# Design review: a minibinder for endoribonuclease YbeY

The target is endoribonuclease YbeY from Planctomycetales.

Target sequence: MITVDVVNEQSALAVDDDQIRRVIEAVFAEQRDGGAAICVVLVDDATIHQLNRQFLDHDWPTDVLSFVLDNSAGELDGELVVSTETAIAQATAYGHDANAELLLYVVHGALHLVGFDDCDDGQRAQMRERESYYLSQFGLEIPSGAQRDVVTDGRGAGSRISPDSGALP

Starting binder sequence: QKKYEFNLFMSYADDNDKAFQVVKARLERLVKRLKKRFNRRDDDDDDAEREIRDKMQKVMEYYEERFGLSNGSPLKIKFEIRR

This is the structural model for those sequences.
Amino acid sequence: MITVDVVNEQSALAVDDDQIRRVIEAVFAEQRDGGAAICVVLVDDATIHQLNRQFLDHDWPTDVLSFVLDNSAGELDGELVVSTETAIAQATAYGHDANAELLLYVVHGALHLVGFDDCDDGQRAQMRERESYYLSQFGLEIPSGAQRDVVTDGRGAGSRISPDSGALP
Amino acid sequence: QKKYEFNLFMSYADDNDKAFQVVKARLERLVKRLKKRFNRRDDDDDDAEREIRDKMQKVMEYYEERFGLSNGSPLKIKFEIRR
């Protein structure tokens, strides 16, 4: 059984909770055996920056954090923290919809939780292929290539490279 | 066989807040799973208990911090294992 909760702790972007729920369900149903309980938390940049610094020892803003609260006996209890302000800023920079950008972060975090990574060029290509696959189920396309690997406007290097999906430190 | 009580206490200014109720349900589920795993282990109870206390400490710190940053009212969580 896969359960998904969406918690809104921001007001910058109106978000489609059902779309988030459906994409998480699709990723976990297809990419992993066993049950899962996933919470997606929508926050602002200040919140995600502080969580990244405090719990992952990364002193920069990011688009999504993946936390594994517990992963035992085929049952995963995970949390995705996603910045809507980063989604708005990146969508503006790339000239596309903020909710599409947000859904990309959700898919990225979910793929990390089910075991995908992006540490080398091959892993990144596979990650992007899976992202495109799941987004296409909602009629969405993402820009590909290097332009999504650079953070502009002072958020540090390596935008969209979120911290790992390990257990809380 | 093992006779331990796992107690989770949570308080928040608004009991009916949706975000609070989601966290409460998730933590109650987590504690139940940790207790079940603890009861199935045959190794040293002190080591098993320490691992659970360490995990819960990190989870509680995370939720208390997240709520303080985004909701304005403090979330308080207490967890104990009693023999």

All structures here are computed models, and every binding outcome is a prediction drawn from them rather than a measurement.

## Trial 1: R26D, E65D

Binder Arg26, in helix 1, forms a salt bridge with target Asp77, touches Cys39 and hydrogen-bonds to the backbone of Ala37 and Gly78. Binder Glu65, in helix 2, rests against target Gln54 and Phe55.

Once these edits are introduced, the predicted interaction weakens, so the starting design remains the parent, meaning the best design so far. The binder sits differently, with Asp26 against target Leu69 and Glu79, and Asp65 out of contact. Putting a carboxylate beside target Glu79 probably adds repulsion to the loss of the arginine's bonds.

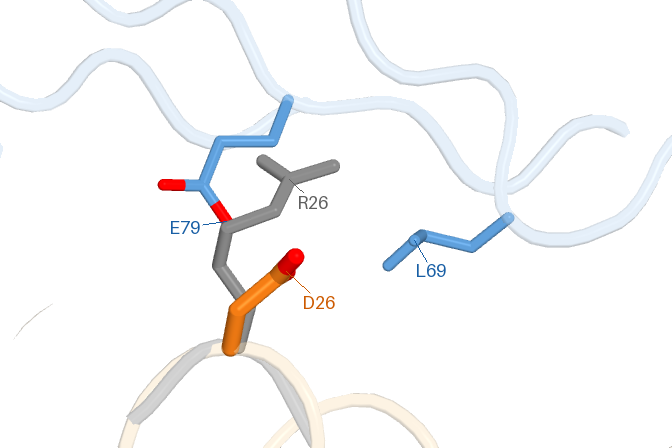
R26D near target Leu69 and Glu79, with the old binder laid onto the new pose, the old side chain gray, the new one orange and target residues blue. These views use one predicted model apiece and draw its polar contacts as dashes; only those that persist from model to model count as bonds in the text.

## Trial 2: L30N, R37G, F67L

In binder helix 1, Leu30 lies against target Asp70, while Arg37 pairs with Asp70 and hydrogen-bonds to Ser72. Binder Phe67 only grazes target Glu9.

Computationally, this variant binds very unfavorably compared with the parent. Asn30 makes only glancing contact, Gly37 and Leu67 make none that lasts, and binder Lys55, Tyr62 and Tyr63 each lose an interaction. Thinner packing and a helix-loosening glycine may both contribute.

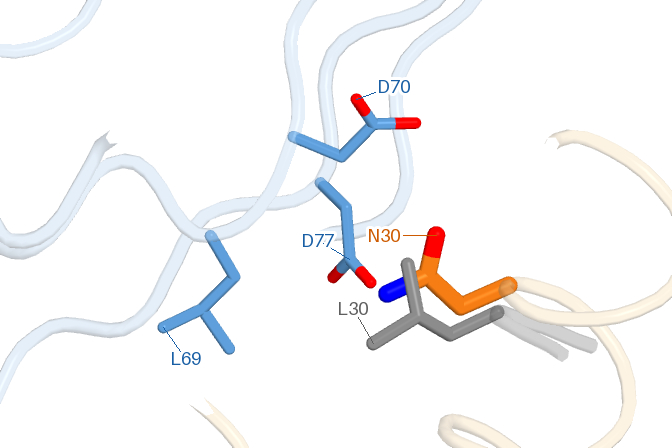
L30N beside target Leu69, Asp70 and Asp77.

## Trial 3: N71K, K78E

Binder Asn71, in helix 2, hydrogen-bonds to target Glu9. Binder Lys78, in strand 2, is away from the interface.

My read of the prediction is a probable gain in affinity, and both edits pass into the new parent. Lys71 lies along target Glu9, while Glu78 stays out of contact. A positive charge plausibly suits that acidic loop residue, though the contacts alone do not establish the cause.

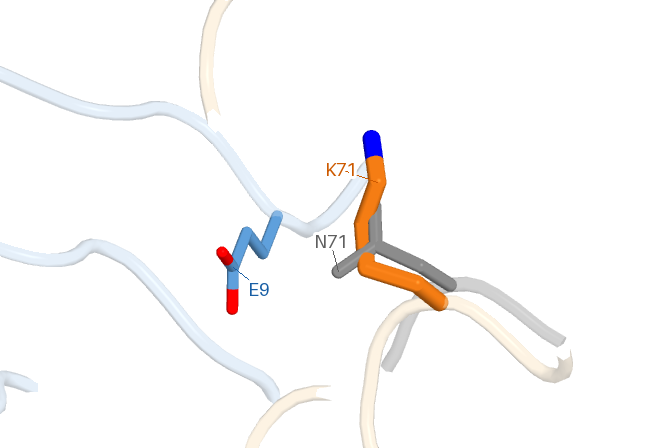
N71K beside target Glu9.

## Trial 4: L30P, K55N

Binder Leu30 touches target Asp70. From helix 2, binder Lys55 forms a salt bridge with the same aspartate and hydrogen-bonds to the backbone of target Leu69.

Next to the parent, this variant is predicted to bind far worse. Asn55 keeps the backbone bond but loses the salt bridge. Pro30 still touches target Asp70, but the nearby binder arginines change partners, suggesting that proline distorts helix 1.

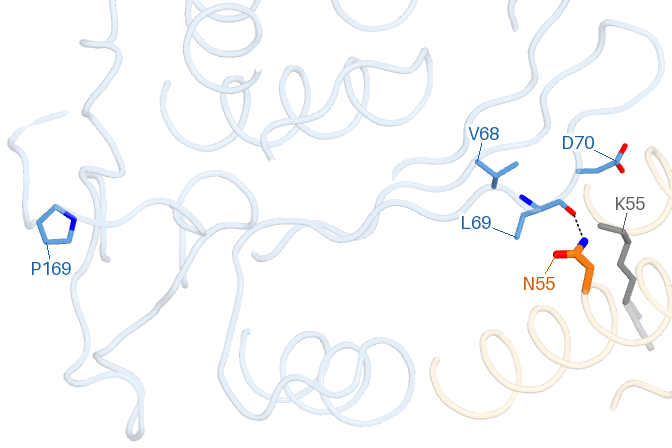
K55N with target Val68, Leu69, Asp70 and Pro169.

## Trial 5: Y62E, Y63N

Both binder tyrosines, in helix 2, hydrogen-bond to target Glu79. Tyr62 also covers target Leu51, Phe55 and Phe67, and Tyr63 lies against target Leu69.

The predicted consequence is greatly weakened binding. The variant finds no reliable placement on the target. Smaller polar side chains probably cannot replace rings that both cover a hydrophobic patch and donate hydrogen bonds to a carboxylate.

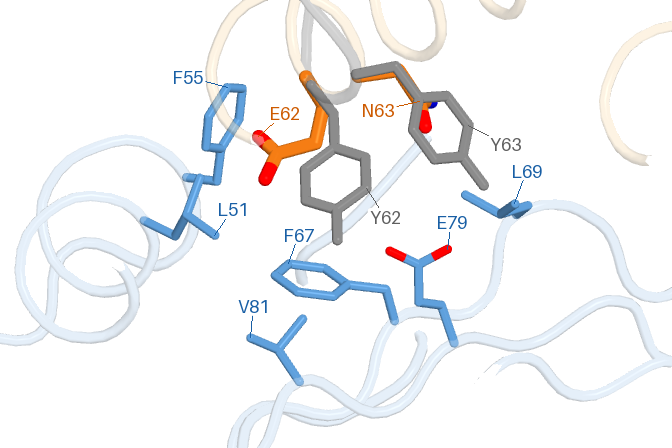
Y62E and Y63N laid onto the earlier design's pose, with target Leu51, Phe55, Phe67, Leu69 and Glu79.

## Trial 6: K18P, K71R

Binder Lys18, at the start of helix 1, brushes target Val6 and Asp17. Binder Lys71 lies along target Glu9.

With these edits in place, the modeled interaction weakens, and the parent stays. Arg71 forms a salt bridge with target Glu9, while Pro18 loses touch with the target. The new bridge looks favorable, so the cost may lie in losing the lysine or stiffening the backbone at position 18.

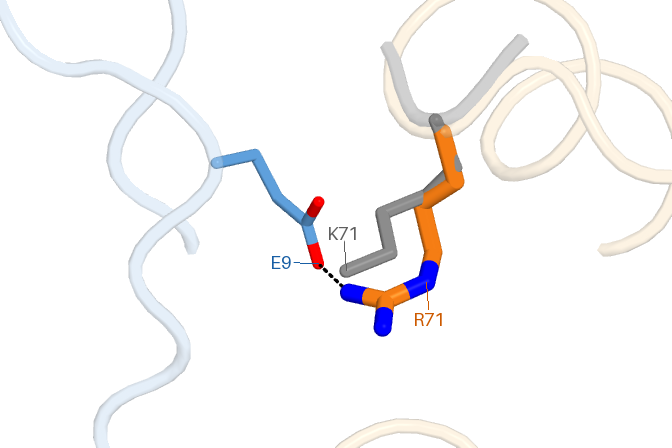
K71R beside target Glu9.

## Trial 7: A19D, E61L, Y62D

Binder Ala19 lightly touches target Val7 and Glu9, and binder Glu61 skims target Phe55. Binder Tyr62 spans the hydrophobic patch and bonds to target Glu79.

In the computation, this variant binds much less favorably than the parent. Its position on the target is uncertain. Losing the Tyr62 ring is a likely cause, and both new aspartates would face target glutamates.

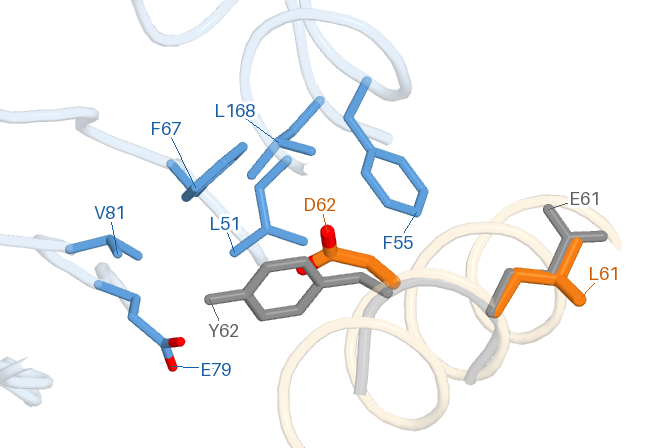
Y62D and E61L laid onto the earlier design's pose, with target Leu51, Phe55, Phe67 and Glu79.

## Trial 8: A19Y, L34N, R37I

All these edits are in binder helix 1. Ala19 just reaches target Val7 and Glu9, Leu34 grazes target Asp70, and Arg37 bonds to target Asp70 and Ser72.

I read the prediction as a probable affinity gain, and this variant becomes the parent. Tyr19 lies across target Val7 and Val41 and hydrogen-bonds to Glu79. Ile37 meets target Ala73, Asn34 is out of contact, and binder Arg26 adds a salt bridge to target Glu79. Filling space over the target's strands is an attractive explanation, though Tyr19 is not tested alone. The bonds made by Arg37 appear dispensable.

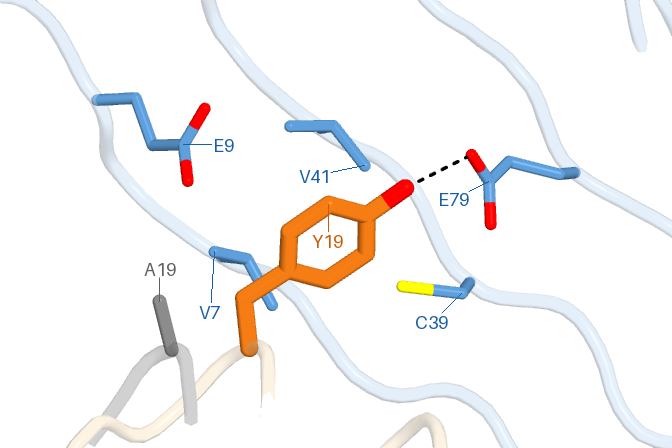
A19Y with target Val7, Glu9, Cys39, Val41 and Glu79.

## Trial 9: K36R, L69I, K76T

Binder Leu69, in helix 2, rests on target Gln54. Binder Lys36 and Lys76 have no lasting target contacts.

This variant and the parent are predicted to bind about equally well, so the parent stays. Arg36 pairs with target Glu75, Ile69 touches target Gln50, Leu51 and Gln54, and Thr76 remains clear. A salt bridge at the edge of the interface may be too exposed to add much.

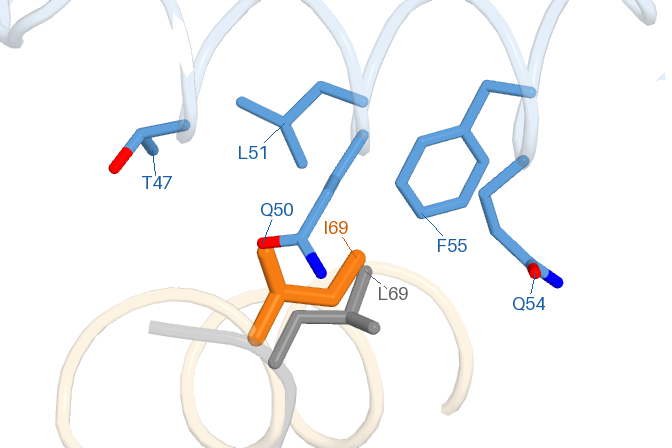
L69I with target Thr47, Gln50, Leu51, Gln54 and Phe55.

## Trial 10: A13E, R26N, L30I

Binder Arg26 bridges target Asp77 and Glu79 and bonds to the backbone of Ala37 and Gly78. Binder Leu30 touches target Asp70 and Asp77, while binder Ala13 sits in a loop clear of the target.

The computed consequence is weakened binding. Ile30 keeps the leucine's contacts and Glu13 makes none, but Asn26 only brushes target Ala37 and Cys39. Binder Tyr63 also loses its bond to target Glu79. Asparagine probably lacks the reach and charge that position 26 needs.

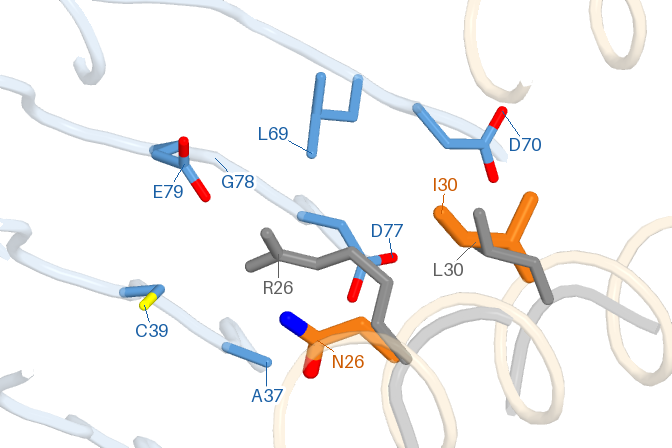
R26N and L30I with target Ala37, Cys39, Asp70, Asp77 and Glu79.

## Trial 11: K18M, R26Q, R33E

Binder Lys18 hydrogen-bonds to the backbone of target Val6, and binder Arg26 pairs with target Asp77 and Glu79. Binder Arg33 pairs with target Asp70 and Asp77.

Once helix 1 carries these edits, the predicted interaction weakens sharply. No dependable binding geometry emerges. Removing positive charges and adding a negative one opposite this acidic surface is the likely reason.

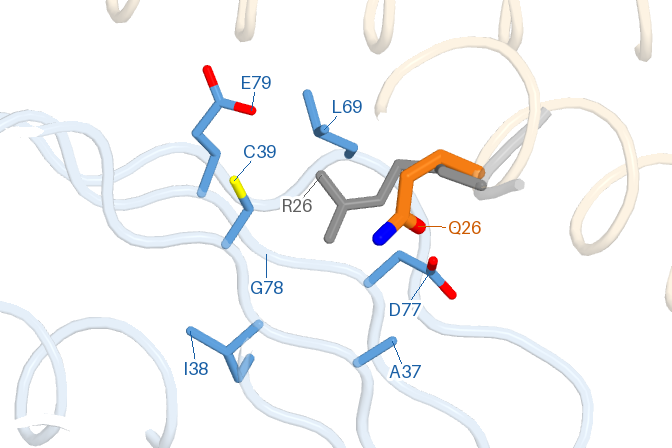
R26Q laid onto the earlier design's pose, with target Ala37, Asp77, Gly78 and Glu79.

## Trial 12: K55L, R66K

In binder helix 2, Lys55 pairs with target Asp70, while Arg66 pairs with target Glu9 and touches Leu51.

Computationally, this variant compares very unfavorably with the parent. The model cannot place it with confidence. Leucine cannot keep the bridge to target Asp70, whereas Lys66 retains a positive charge. That makes K55L the more obvious suspect, but the effects are not separated.

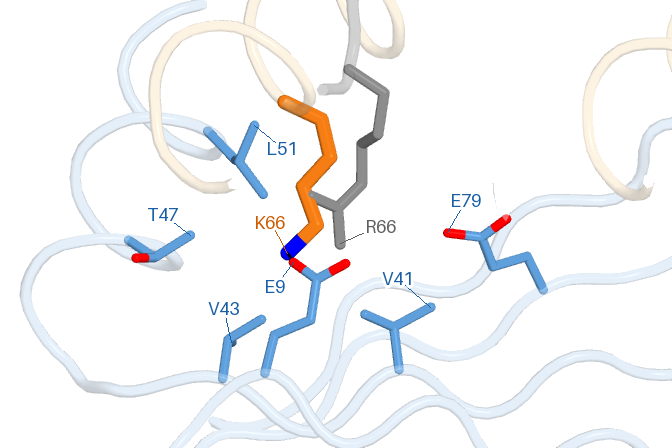
R66K with target Glu9, Val41, Val43, Leu51 and Glu79.

## Trial 13: R26M, Y63Q

Binder Arg26 and Tyr63 both touch target Leu69 and bond to target Glu79, the arginine also bridging to Asp77.

My reading of the model is a probable large loss of affinity. The complex has no well-defined arrangement. Methionine offers length without the arginine's charge or hydrogen bonds, and glutamine lacks the ring, so both helices probably lose their hold on the same spot.

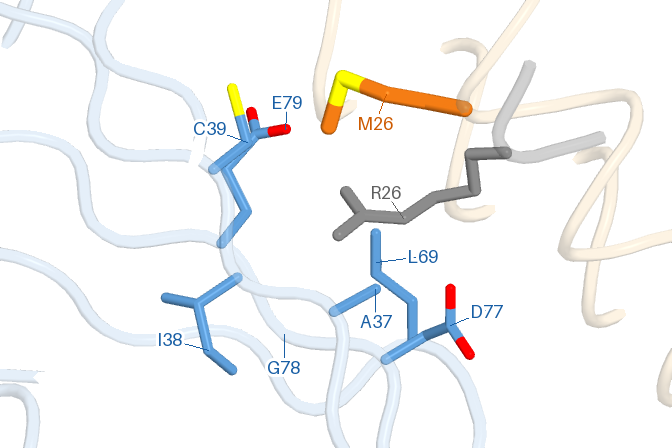
R26M laid onto the earlier design's pose, with target Ala37, Leu69, Asp77, Gly78 and Glu79.

## Trial 14: E65V, R66M, S70V

In binder helix 2, Glu65 hydrogen-bonds to target Gln54 and touches Phe55. Arg66 pairs with target Glu9 and touches Leu51, and Ser70 skims target Glu9 and Thr47.

Next to the parent, this variant is predicted to bind better, and its edits are all carried forward. Val65 rests on target Gln54 and Phe55, Met66 on Leu51, and Val70 on Glu9 and Val43. Binder Leu69 gains contact with target Gln50 and Leu51. Together, the nonpolar side chains appear to suit this largely hydrophobic surface enough to outweigh the lost polar bonds.

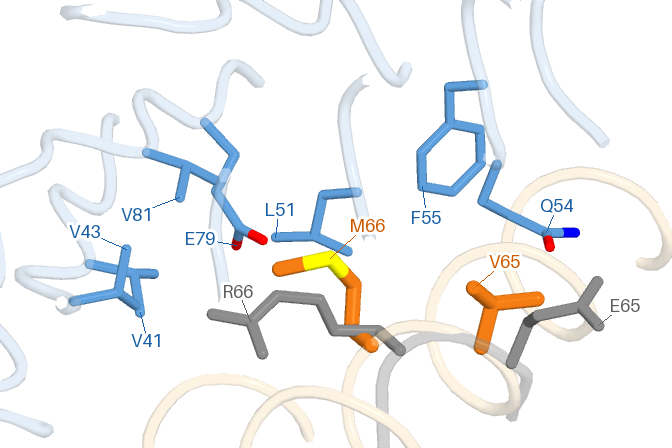
R66M and E65V with target Val41, Val43, Leu51, Gln54 and Phe55.

## Trial 15: R26L, Y62E, Y63F

Binder Arg26, Tyr62 and Tyr63 all bond to target Glu79 and touch target Leu69. Tyr62 also lies against target Phe55 and Phe67.

The modeled consequence is weakened binding, and the parent stays. Leu26 touches target Ala37 and Leu69, Glu62 keeps only target Phe55, and Phe63 retains the ring contacts without the hydrogen bond. Nonpolar contact apparently does not make up for the lost bonds to target Glu79 and the missing ring at position 62.

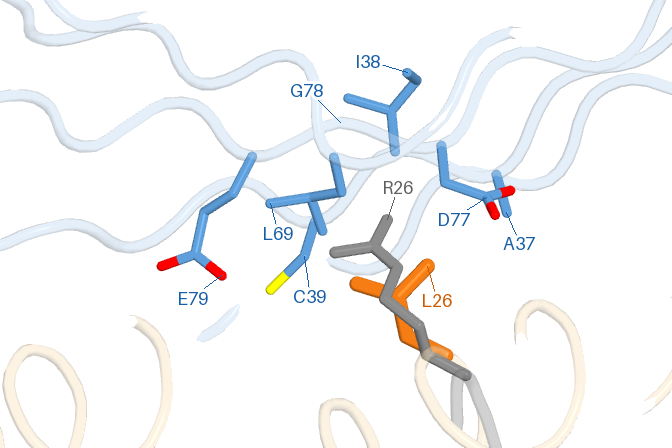
R26L with target Ala37, Leu69, Asp77, Gly78 and Glu79.

## Trial 16: R26E, K55P, L69K

Binder Arg26 pairs with target Asp77 and Glu79, and binder Lys55 with target Asp70. Binder Leu69 lies against target Gln50, Leu51 and Gln54.

With these edits introduced, the computed interaction weakens. Glu26 sits close to the like-charged target Asp77, Pro55 loses contact, and Lys69 keeps only target Leu51. Repulsion, lost salt bridges and poorer packing could all contribute.

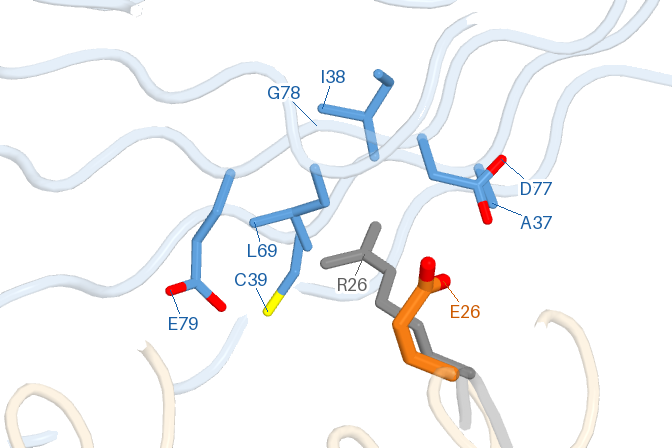
R26E with target Ala37, Leu69, Asp77, Gly78 and Glu79.

## Trial 17: V65K, L69I, V70I

Binder Val65 touches target Gln54 and Phe55, binder Leu69 touches target Gln50, Leu51 and Gln54, and binder Val70 touches target Glu9 and Val43.

Computationally, this variant binds comparably to the parent, which is retained. Lys65 and Ile69 keep the same partners, while Ile70 trades target Val43 for Thr47 and Leu51. This stretch seems tolerant of shape, with the lysine's carbon chain perhaps standing in for valine.

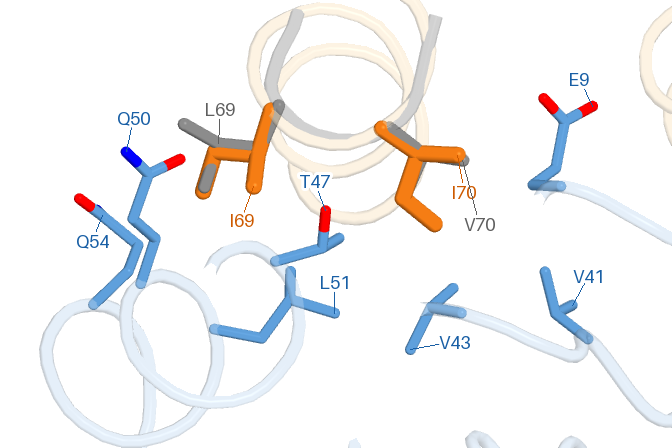
V70I and L69I with target Glu9, Val43, Thr47, Gln50, Leu51 and Gln54.

## Trial 18: D17E, L30I, L69F

Binder Asp17, in a loop, sits near the like-charged target Glu9. Binder Leu30 touches target Asp70 and Asp77, and binder Leu69 lies against target Gln50, Leu51 and Gln54.

I read the prediction as probably no real difference, so the parent stays. Glu17 keeps the unfavorable charge pairing, and Ile30 and Phe69 keep their predecessors' partners. Preserving the chemistry at each position likely preserves the outcome.

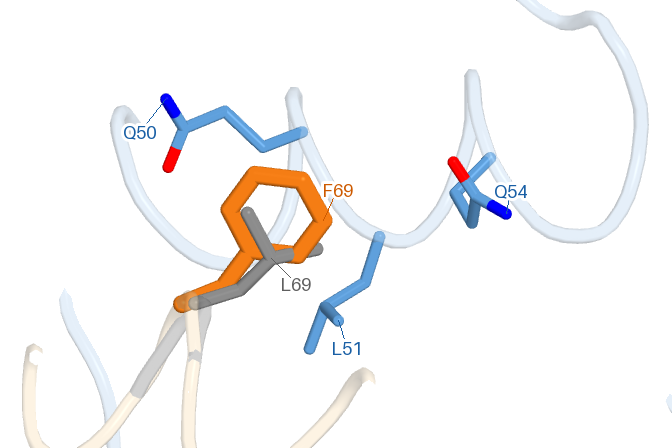
L69F with target Gln50, Leu51 and Gln54.

## The best design

The trial 14 variant is the best overall and is predicted to bind far better than the starting design. It carries A19Y, L34N, R37I, E65V, R66M, S70V, N71K and K78E.

Final binder sequence: QKKYEFNLFMSYADDNDKYFQVVKARLERLVKRNKKIFNRRDDDDDDAEREIRDKMQKVMEYYEVMFGLVKGSPLKIEFEIRR

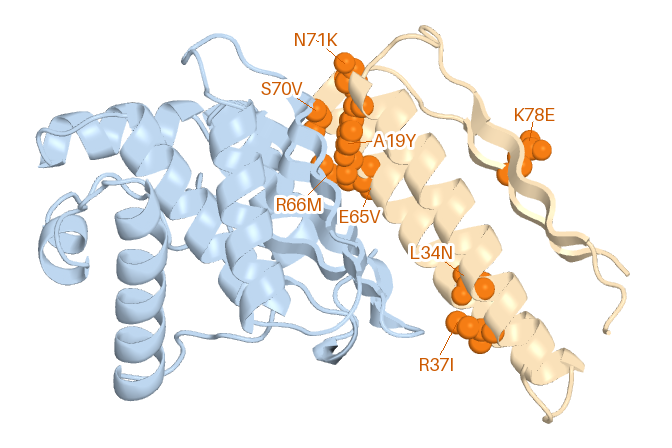
The final complex, with the target pale blue, the binder pale orange and side chains that differ from the start as orange spheres.

## What this target wants

These preferences are inferred from edits made in groups. The predictions favor positive side chains facing target Asp70, Asp77 and Glu79, supplied by binder Arg26, Arg33 and Lys55. Every variant replacing one of them fares worse. Binder Lys71 adds a salt bridge to target Glu9 in the final model.

They also favor tyrosines at binder positions 19, 62 and 63. The rings cover target Val7, Val41, Phe55, Phe67 and Leu69, while the hydroxyls converge on target Glu79.

Around target Val43, Leu51, Gln54 and Phe55, the models favor nonpolar packing from binder positions 65, 66, 69 and 70, with some latitude. Position 65 tolerates lysine, 69 takes isoleucine or phenylalanine, and 70 takes isoleucine. In binder helix 1, leucine or isoleucine suits position 30, and isoleucine works at 37.

The predictions argue against acidic residues at binder positions 19, 26, 33 and 62, and against proline or glycine in the contacting helices. An added salt bridge does not guarantee a predicted gain, and a lost one can be tolerated when nonpolar packing improves.